Fitting a helical minibinder to squalene-hopene cyclase

The chemical problem at this site is its mixed surface. Much of it is helix, lined with leucine, valine and alanine, but arginines stand among these nonpolar groups, and a short glycine-rich loop offers little besides backbone. A binder has to cover greasy surface while repaying the cost of stripping water from any polar groups it buries.

The target is a squalene-hopene cyclase from Betaproteobacteria, possibly just one domain of it: MPHGSLVVITGLAAEARVAEGPGICAIATGADPLRLERELERALRDGARAVLSFGIAAGLEGGHETGTIVIPDEVIAGSDRYATDPHWSERMRVALTVADARPLAGVDAPLLHPADKVRLHESTGAVAADMESHHAARITLRTGRPFAALRVIADPAQRTIPTAAAVGMRPDGGVNLIAVLSSLLRDPSQLPALARVAFDARVAIQTLARCRRELGTAFEGH

The starting design is a 64-residue minibinder: MKKKDKKEKEKKYEKALREARKQLDEIKEYRDETDDDDDIDEVLTLMMIVLELLEKRVKKRKKK

Computed backbone of the complex, before any changes:
């Protein structure tokens, strides 16, 4: 088998735990681009053979419900477009019965409001957005190694994300419970929206785990 | 703040608490492949604790 490991870039620690396994270097970056760049460059210098962006995402197009799997043919960030590995991506789509290869958008801040999601969809054509894929693509493709992305929709396009959810992300991909509590005590009306976000995330991570199991060797970029 | 605005805020707040309870009960029943989701479980536990405390506070006000 290839001598280098597969690097899997995630935002949340829970996502990284789904990806863990022999020959896999799963990195939870907490949507921190400096940490992502440092850790990914180290893994590539150490001989990583391929990079997968893997985790949950926001939906940008109506009709994409929580749990929808997105395996894009490119990642878009502003004017930059990063192609995914076409063979690897197609193997994953076949294994998971995913027909749609439309783009994923990389953003540097959380998309909290449906209007922002609609605007991004209209400007890019992307059907999903996350905060890690564009950085992972940029860094990986500079080395000539294969890059692919698999993301599962957590919050659909119409979902508003409460402030409590946005402030709870730690740099290591864990949850800052004190920040969440402080936000809730300041404005408890966020409770229903936060509960929905947590539910969406749990469903999306469960779907991510199913994808991990069903992909077999397609997950590893062979 | 006018008395009418305060009463409207209290109704909206109580509605938000009822909605949060419904959603958290649904999430609690949906747990099956979550043994490795400690961070999300911690947030859910925190929300349940906060919700219970706020519900008790509303109950006390209504008894008076």
């Amino acid at each position: 088998m290839p001598h280098g490991s597969l690097v899997v870039i995630t935002g949340l620690a829970a996502e990284a735990r789904v990806a863990e396994g022999p020959g896999i270097c799963a990195i939870a970056t907490g949507a921190d681009p400096l940490r992502l760049e440092r850790e990914l460059e180290r893994a590539l210098r150490d001989g990583a053979r391929a990079v997968l962006s893997f985790g949950i995402a926001a939906g940008l197009e109506g009709g994409h419900e929580t749990g929808t799997i997105v395996i894009p043919d490119e990642v878009i960030a502003g004017s930059d477009r990063y192609a995914t590995d076409p063979h690897w991506s197609e193997r994953m789509r076949v294994a998971l019965t995913v027909a749609d290869a439309r783009p994923l958008a990389g953003v540097d801040a959380p998309l909290l409001h449906p209007a922002d999601k609609v605007r991004l969809h209209e400007s890019t054509g992307a059907v999903a957005a996350d905060m890690e894929s564009h950085h992972a693509a940029r860094i990986t493709l500079r080395t000539g190694r294969p890059f692919a992305a698999l993301r599962v929709i957590a919050d659909p396009a119409q979902r508003t994300i409460p402030t409590a959810a946005a402030v709870g992300m730690r740099p290591d991909g864990g949850v800052n419970l004190i920040a969440v509590l402080s936000s809730l005590l300041r404005d408890p009306s966020q409770l229903p929206a936060l509960a929905r976000v947590a539910f969406d995330a749990r469903v999306a991570i469960q779907t991510l785990a199913r994808c991990r199991r069903e992909l077999g060797t397609a997950f590893e970029g062979h | 703040m006018k008395k009418k605005d305060k009463k409207e805020k209290e109704k909206k707040y109580e509605k938000a608490l009822r909605e949060a309870r419904k959603q958290l009960d649904e999430i609690k029943e949906y747990r099956d492949e979550t043994d490795d989701d400690d961070d999300i479980d911690e947030v859910l536990t925190l929300m349940m604790i906060v919700l219970e405390l706020l519900e008790k506070r509303v109950k006390k006000r209504k008894k008076k």

All structures and binding outcomes here come from computer prediction, and none has been measured. Each candidate is built on the best design so far, the working design, and compared with it. The starting design has no reliably predicted placement on the target.

The first candidate changes D to M at position 37, in the binder's loop, and M to W at position 47, in its second helix. Relative to the working design, the pair is predicted to weaken the association. One mutation removes a charge and the other adds a bulky ring, but neither design settles into a trustworthy pose, so there are no contacts to explain the result.

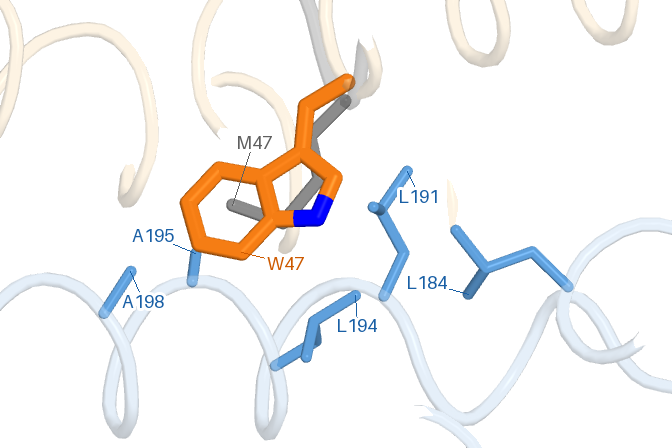
M to W at position 47 near target L191, L194 and A195, with the old side chain gray, the new one orange and target residues blue. The close-ups each come from a single predicted structure, whose polar contacts are dashed; the text follows the consensus of the predictions, so the two can differ.

The next changes A to R at position 20, in the first helix, and D to L at position 36, in the loop. There is reason to expect weaker binding. Both mutations make the binder less negative, but its placement stays uncertain, and I can't assign the loss to either.

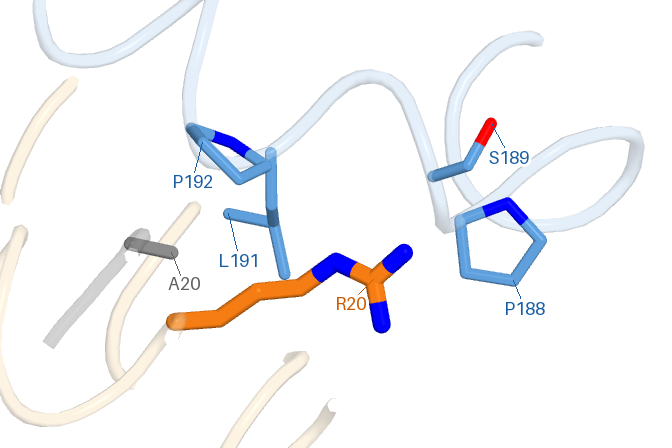
A to R at position 20, with target P188, L191 and P192.

With A to V at position 20 and I to V at position 27, the modelled complex is likely looser than with the working design. Both sit in the first helix, and valine is a poorer helix former than either residue it replaces. That could contribute, though again no dependable interface is available to inspect.

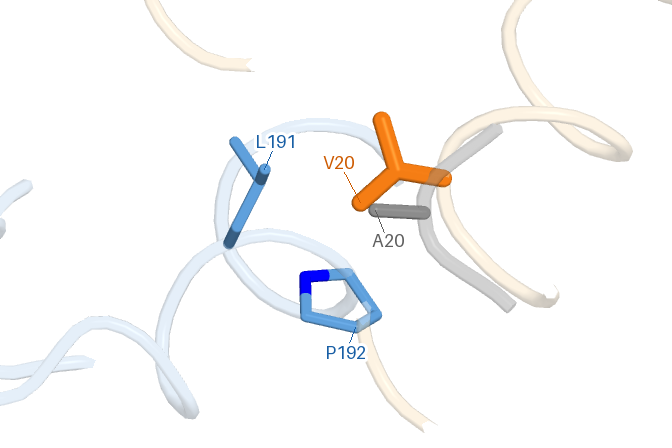
A to V at position 20, with target L191 and P192.

Now take D to E at position 39, near the start of the second helix. Next to the working design, this variant is predicted to bind better, and it has a confident pose. E39 forms a salt bridge with target R17, hydrogen bonds to the backbone of target A14, and rests against G174 and V175 in the target's loop. The charge is unchanged, so I infer that the extra methylene lets the carboxylate reach its partners, perhaps helped by glutamate's greater preference for helices. E39 is carried forward.

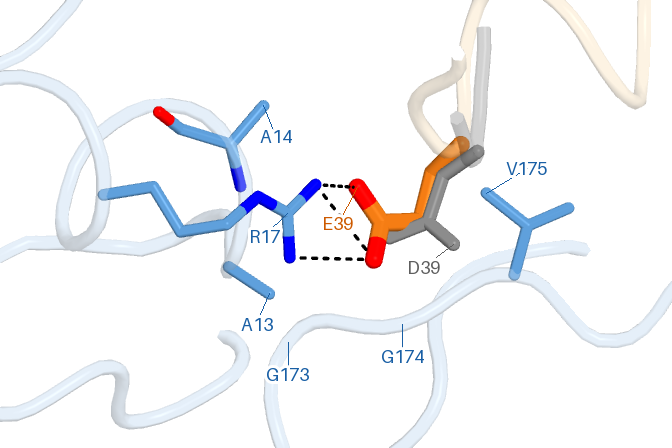
D to E at position 39, with target A14, R17, G174 and V175.

Changing I to L at position 40 and M to Y at position 47 is predicted to weaken the association greatly. In the working design, these second-helix residues both lie against the target: I40 on A198, A201, R202 and I205, and M47 on L191, L194 and A195. The candidate has no dependable pose. Leucine branches differently from isoleucine, and a rigid tyrosine ring can't adapt as methionine does, so either could spoil the fit.

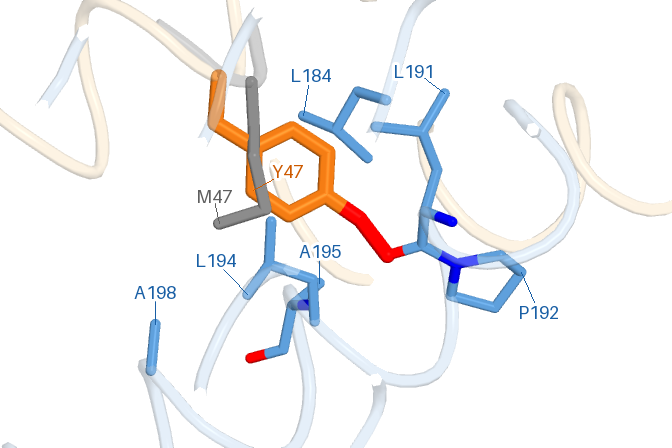
M to Y at position 47, with target L191, L194 and A195.

There is reason to expect that I to P at position 40 makes binding weaker. The packing of I40 against the target helix around A201 and R202 gives way to an uncertain placement. Proline offers less nonpolar reach and constrains the backbone, and either effect could disturb the neighboring E39.

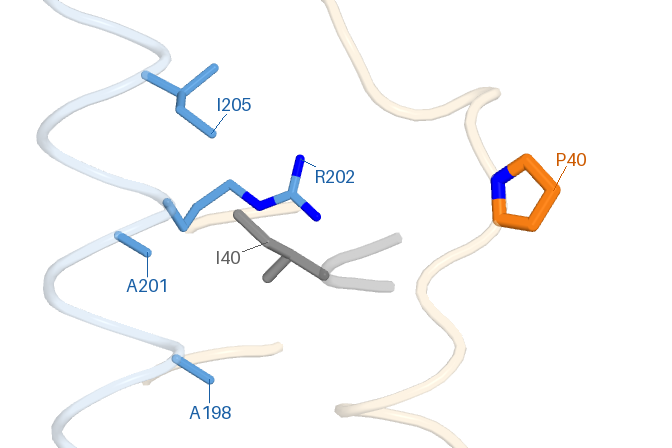
I to P at position 40, overlaid on the earlier design's pose, with target A201, R202 and I205.

The complex bearing L to I at binder position 17 and E to Q at position 39 is predicted to be much looser. Binder L17, in the first helix, only grazes target L191, whereas E39 holds the salt bridge to target R17. The candidate cannot be placed with confidence. Losing the charge is the more obvious suspect, but this pair doesn't separate the two mutations.

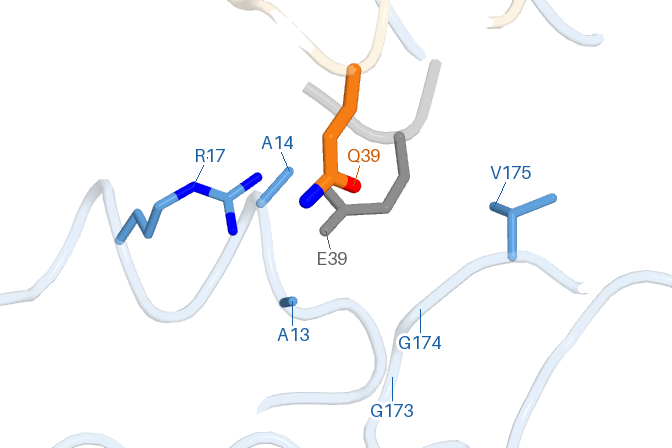
E to Q at position 39, overlaid on the earlier design's pose, with target A14, R17 and V175.

Next come D to I at position 35, in the loop, and D to R at position 38, in the second helix. This variant is predicted to bind far better than the working design. D35 has no stable contact, while I35 lies against target Q206 and A209. D38 touches target A14 and pairs with R202, while R38 gives these up and leans on target R17, despite their like charges.

The first helix adjusts too. Binder I27 gains a backbone hydrogen bond to target R202, Y30 trades its hydrogen bond with Q206 for one involving backbone, and R31 comes close to R202. Binder E19 and L24 lose touch with target P192 and A195. New nonpolar packing and less repulsion within a run of acidic residues could both help, but neither mutation can take the credit alone. Both join E39 in the working design.

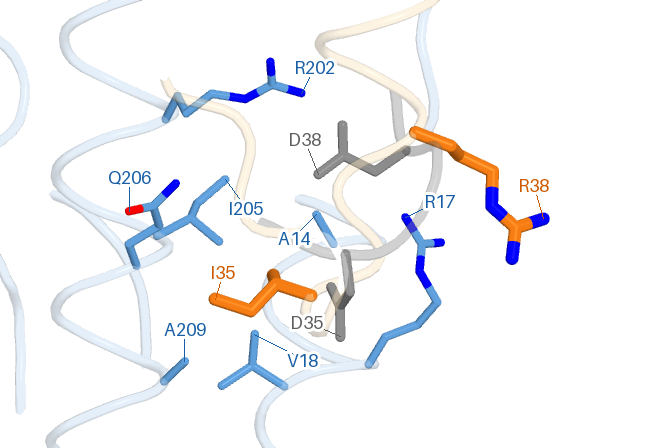
D to R at position 38 and D to I at position 35, with target R17, R202, Q206 and A209.

Relative to this new working design, D to I at position 36 is predicted to weaken the association sharply. D36, in the loop, has both a salt bridge and a backbone hydrogen bond with target R17. I36 keeps the hydrogen bond and touches target V18, but the salt bridge is gone. Binder I35 also leaves Q206, and the first helix regains some of its older contacts. Although isoleucine is accepted one position earlier, this spot seems to need the charge, possibly all the more with binder R38 so near target R17.

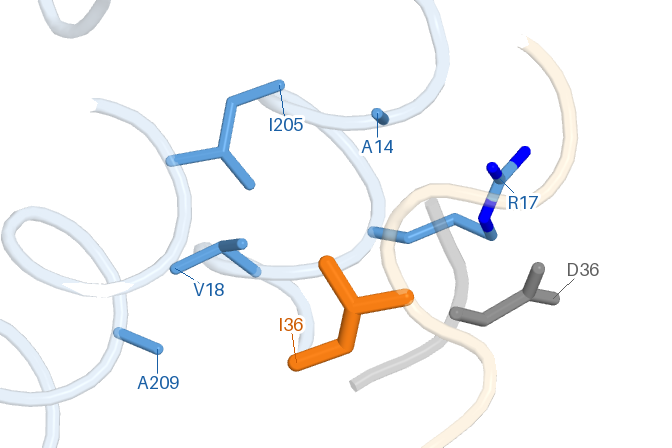
D to I at position 36, with target R17 and V18.

There is reason to expect weaker binding from Q to Y at position 23 together with L to A at position 46. In the first helix, Y23 still lies on target P192 and A195 but lacks the glutamine's hydrogen bond to the P192 backbone. In the second, L46 covers target L177, V180 and L181, and the smaller A46 no longer reaches L177. Some nearby packing rearranges as well. Thinner coverage of this greasy patch is a plausible cause, though the tyrosine may share the blame.

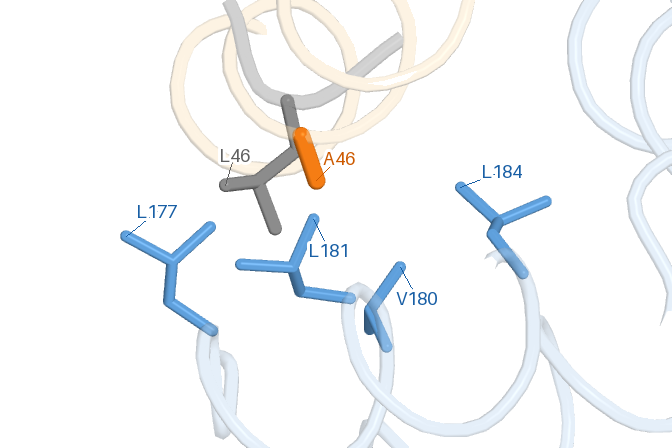
L to A at position 46, with target L177, V180 and L181.

The complex bearing A to Y at position 16 and D to I at position 36 is likely much looser in the prediction. A16, in the first helix, has no lasting contact, and Y16 only brushes target P192. I36 stays against target R17 but again has no salt bridge, while binder V43 and V50 lose their packing on target L194 and L184. The result resembles I36 alone, and the tyrosine offers no evident rescue.

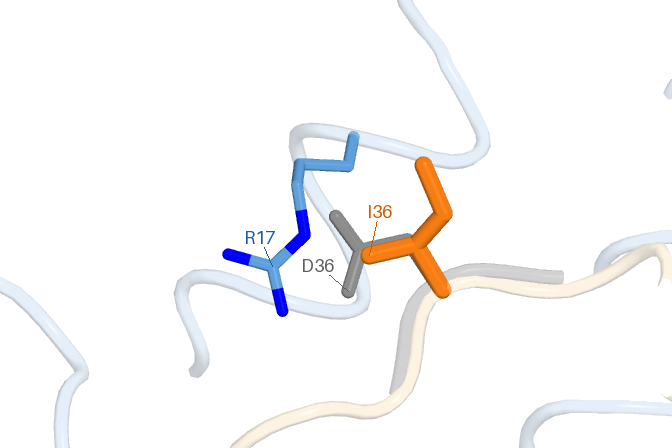
D to I at position 36, with target R17.

Next to the working design, the variant with I to V at position 40 is predicted to bind about equally well. I40 now touches target A201 and R202, and V40 keeps only R202. Valine preserves the branched, nonpolar shape without proline's backbone constraint, which may be enough here. With no clear gain, I40 stays.

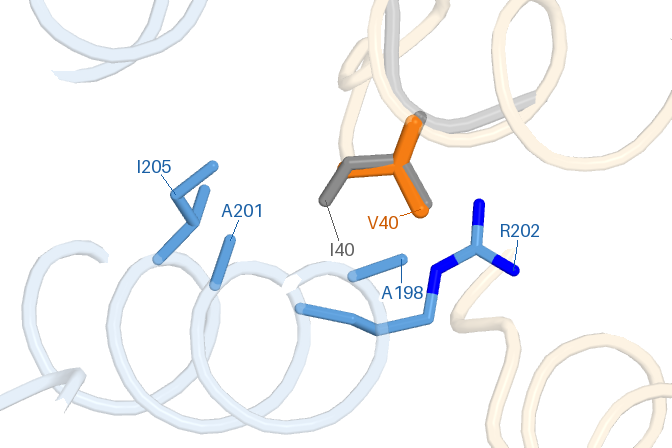
I to V at position 40, with target A201 and R202.

On its own, A to Y at position 16 leaves the predicted association essentially unaltered. Where alanine makes no regular contact, tyrosine reaches target P192 and hydrogen bonds to the backbone of P188. Such contacts at the rim may barely repay the water they displace. The result also points to I36 as the source of the loss when the two are combined. A16 stays.

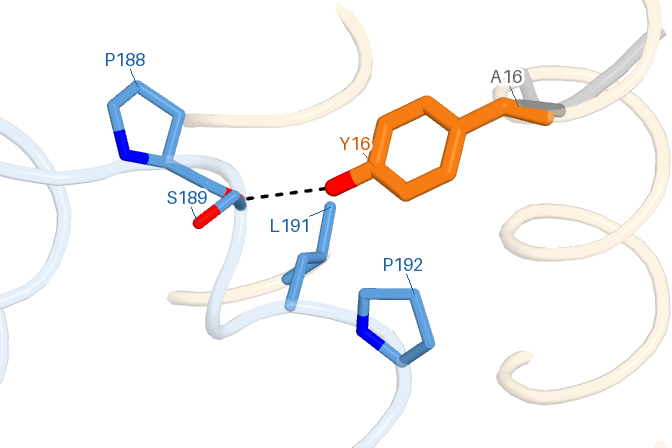
A to Y at position 16, with target P188 and P192.

There is reason to expect that M to A at position 47 makes binding weaker. M47 sits against target L191, L194 and A195, whereas alanine only skims the two leucines. Binder L24 and L44 pick up contacts with target A195 and A198, but V50 loses L184. The likely cost is an underfilled hydrophobic patch. Size alone may not be the answer, since the candidates with tryptophan or tyrosine here also fare worse, although each has a second mutation.

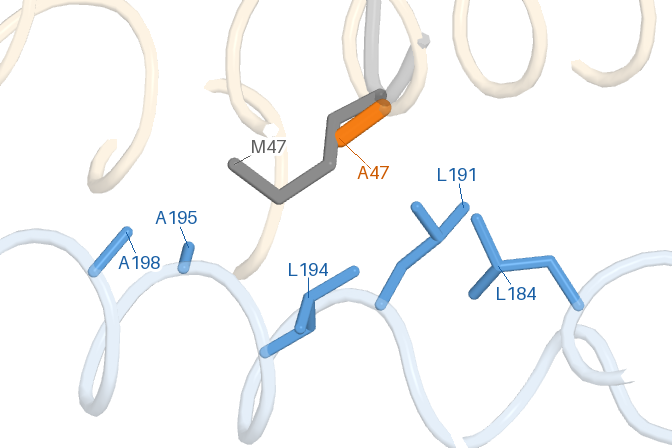
M to A at position 47, with target L191, L194 and A195.

With E to Q at position 39 as the only mutation, the modelled complex is likely far looser. Q39 still touches target V175, adds packing on A13, and hydrogen bonds to the backbone of A14 and G173. It loses the contact with G174 and the salt bridge to target R17. Glutamine is almost the same size as glutamate, so charge is the likely difference, and the new hydrogen bonds don't compensate. Together with the earlier aspartate, this suggests that the position needs both charge and reach.

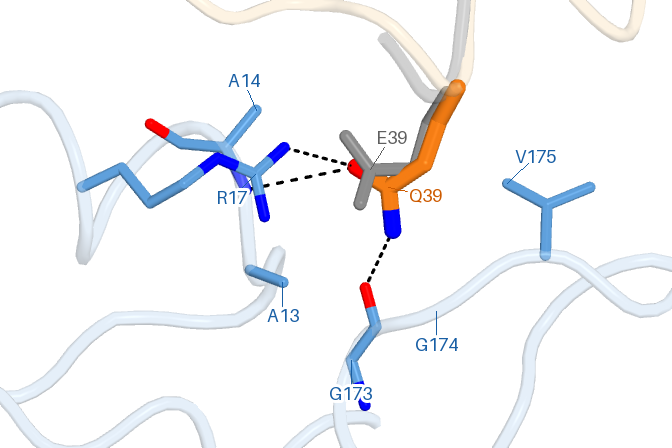
E to Q at position 39, with target A13, A14, R17, G173 and V175.

The variant with R to Q at position 31, in the loop, is predicted to bind about as well as the working design. R31 lies against target R202, placing positive charges close together. Q31 keeps the packing and removes that pairing. The repulsion may be mild to begin with, since binder D37 and D41 both form salt bridges with R202. R31 stays.

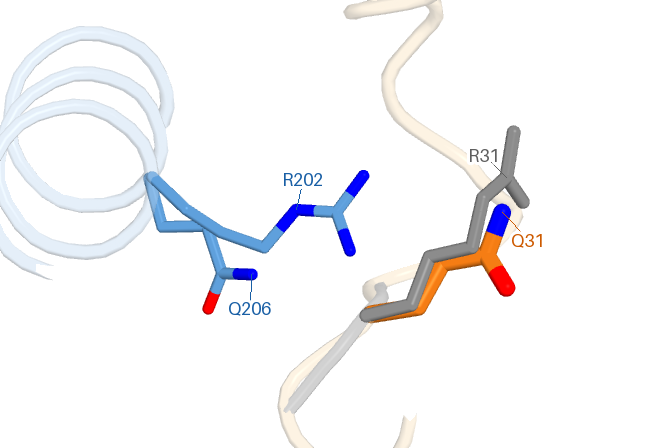
R to Q at position 31, with target R202 and Q206.

Relative to the working design, Q to L at position 23 makes no clear difference to the predicted association. Leucine gives up the hydrogen bond and packing with target P192, keeps A195 and reaches R196. Elsewhere, binder L24 gains target A195 and V43 loses L194. The hydrogen bond therefore looks replaceable, which hints that A46 matters more in the earlier pair, though leucine is an imperfect stand-in for tyrosine. Q23 stays.

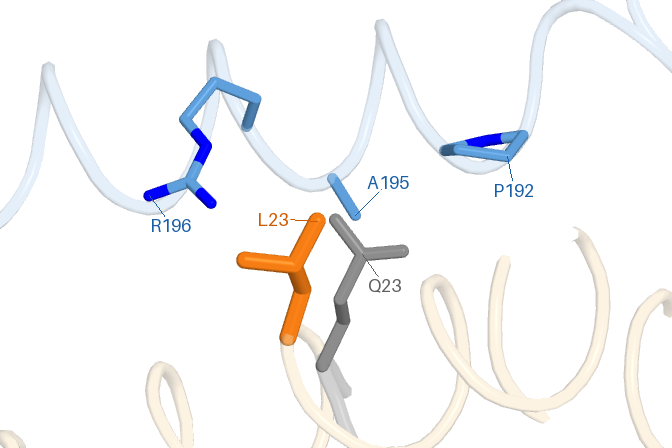
Q to L at position 23, with target P192, A195 and R196.

The best design overall carries D to I at position 35, D to R at position 38 and D to E at position 39: MKKKDKKEKEKKYEKALREARKQLDEIKEYRDETIDDREIDEVLTLMMIVLELLEKRVKKRKKK

It has a confidently modelled interface and is predicted to bind far better than the starting design.

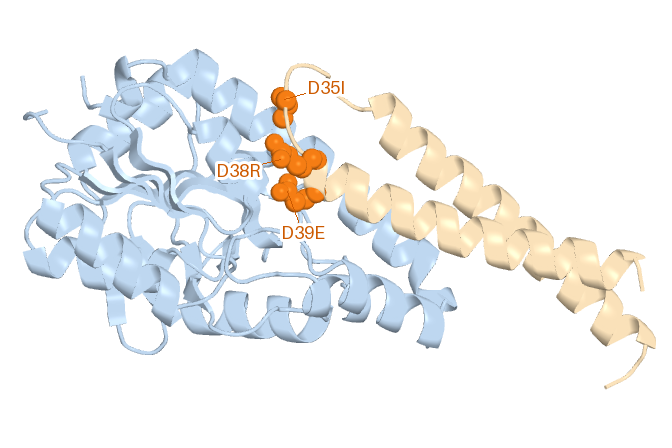
The whole final complex, with the target pale blue, the binder pale orange and the side chains that differ from the start as orange spheres.

The predictions favor, above all, acidic side chains facing target R17: aspartate at binder position 36 and the longer glutamate at 39. Beside them they favor I35 and R38, supported only as a pair. Binder D37 and D41 meet target R202, and I27 and Y30 lie on the target helix around F199, although these roles rest on modelled contacts without any single-mutation test.

Along the binder's second helix, the predictions favor substantial nonpolar side chains over the target's leucines: methionine at 47 and probably leucine at 46, with V43, V50 and L51 extending the patch. Position 40 accepts isoleucine or valine, and positions 16, 23 and 31 tolerate the single replacements tried without gaining from them. The changes to avoid are neutralizing 36 or 39, putting proline at 40 and trimming 47 to alanine, while aromatic rings at 47 and alanine at 46 remain suspect.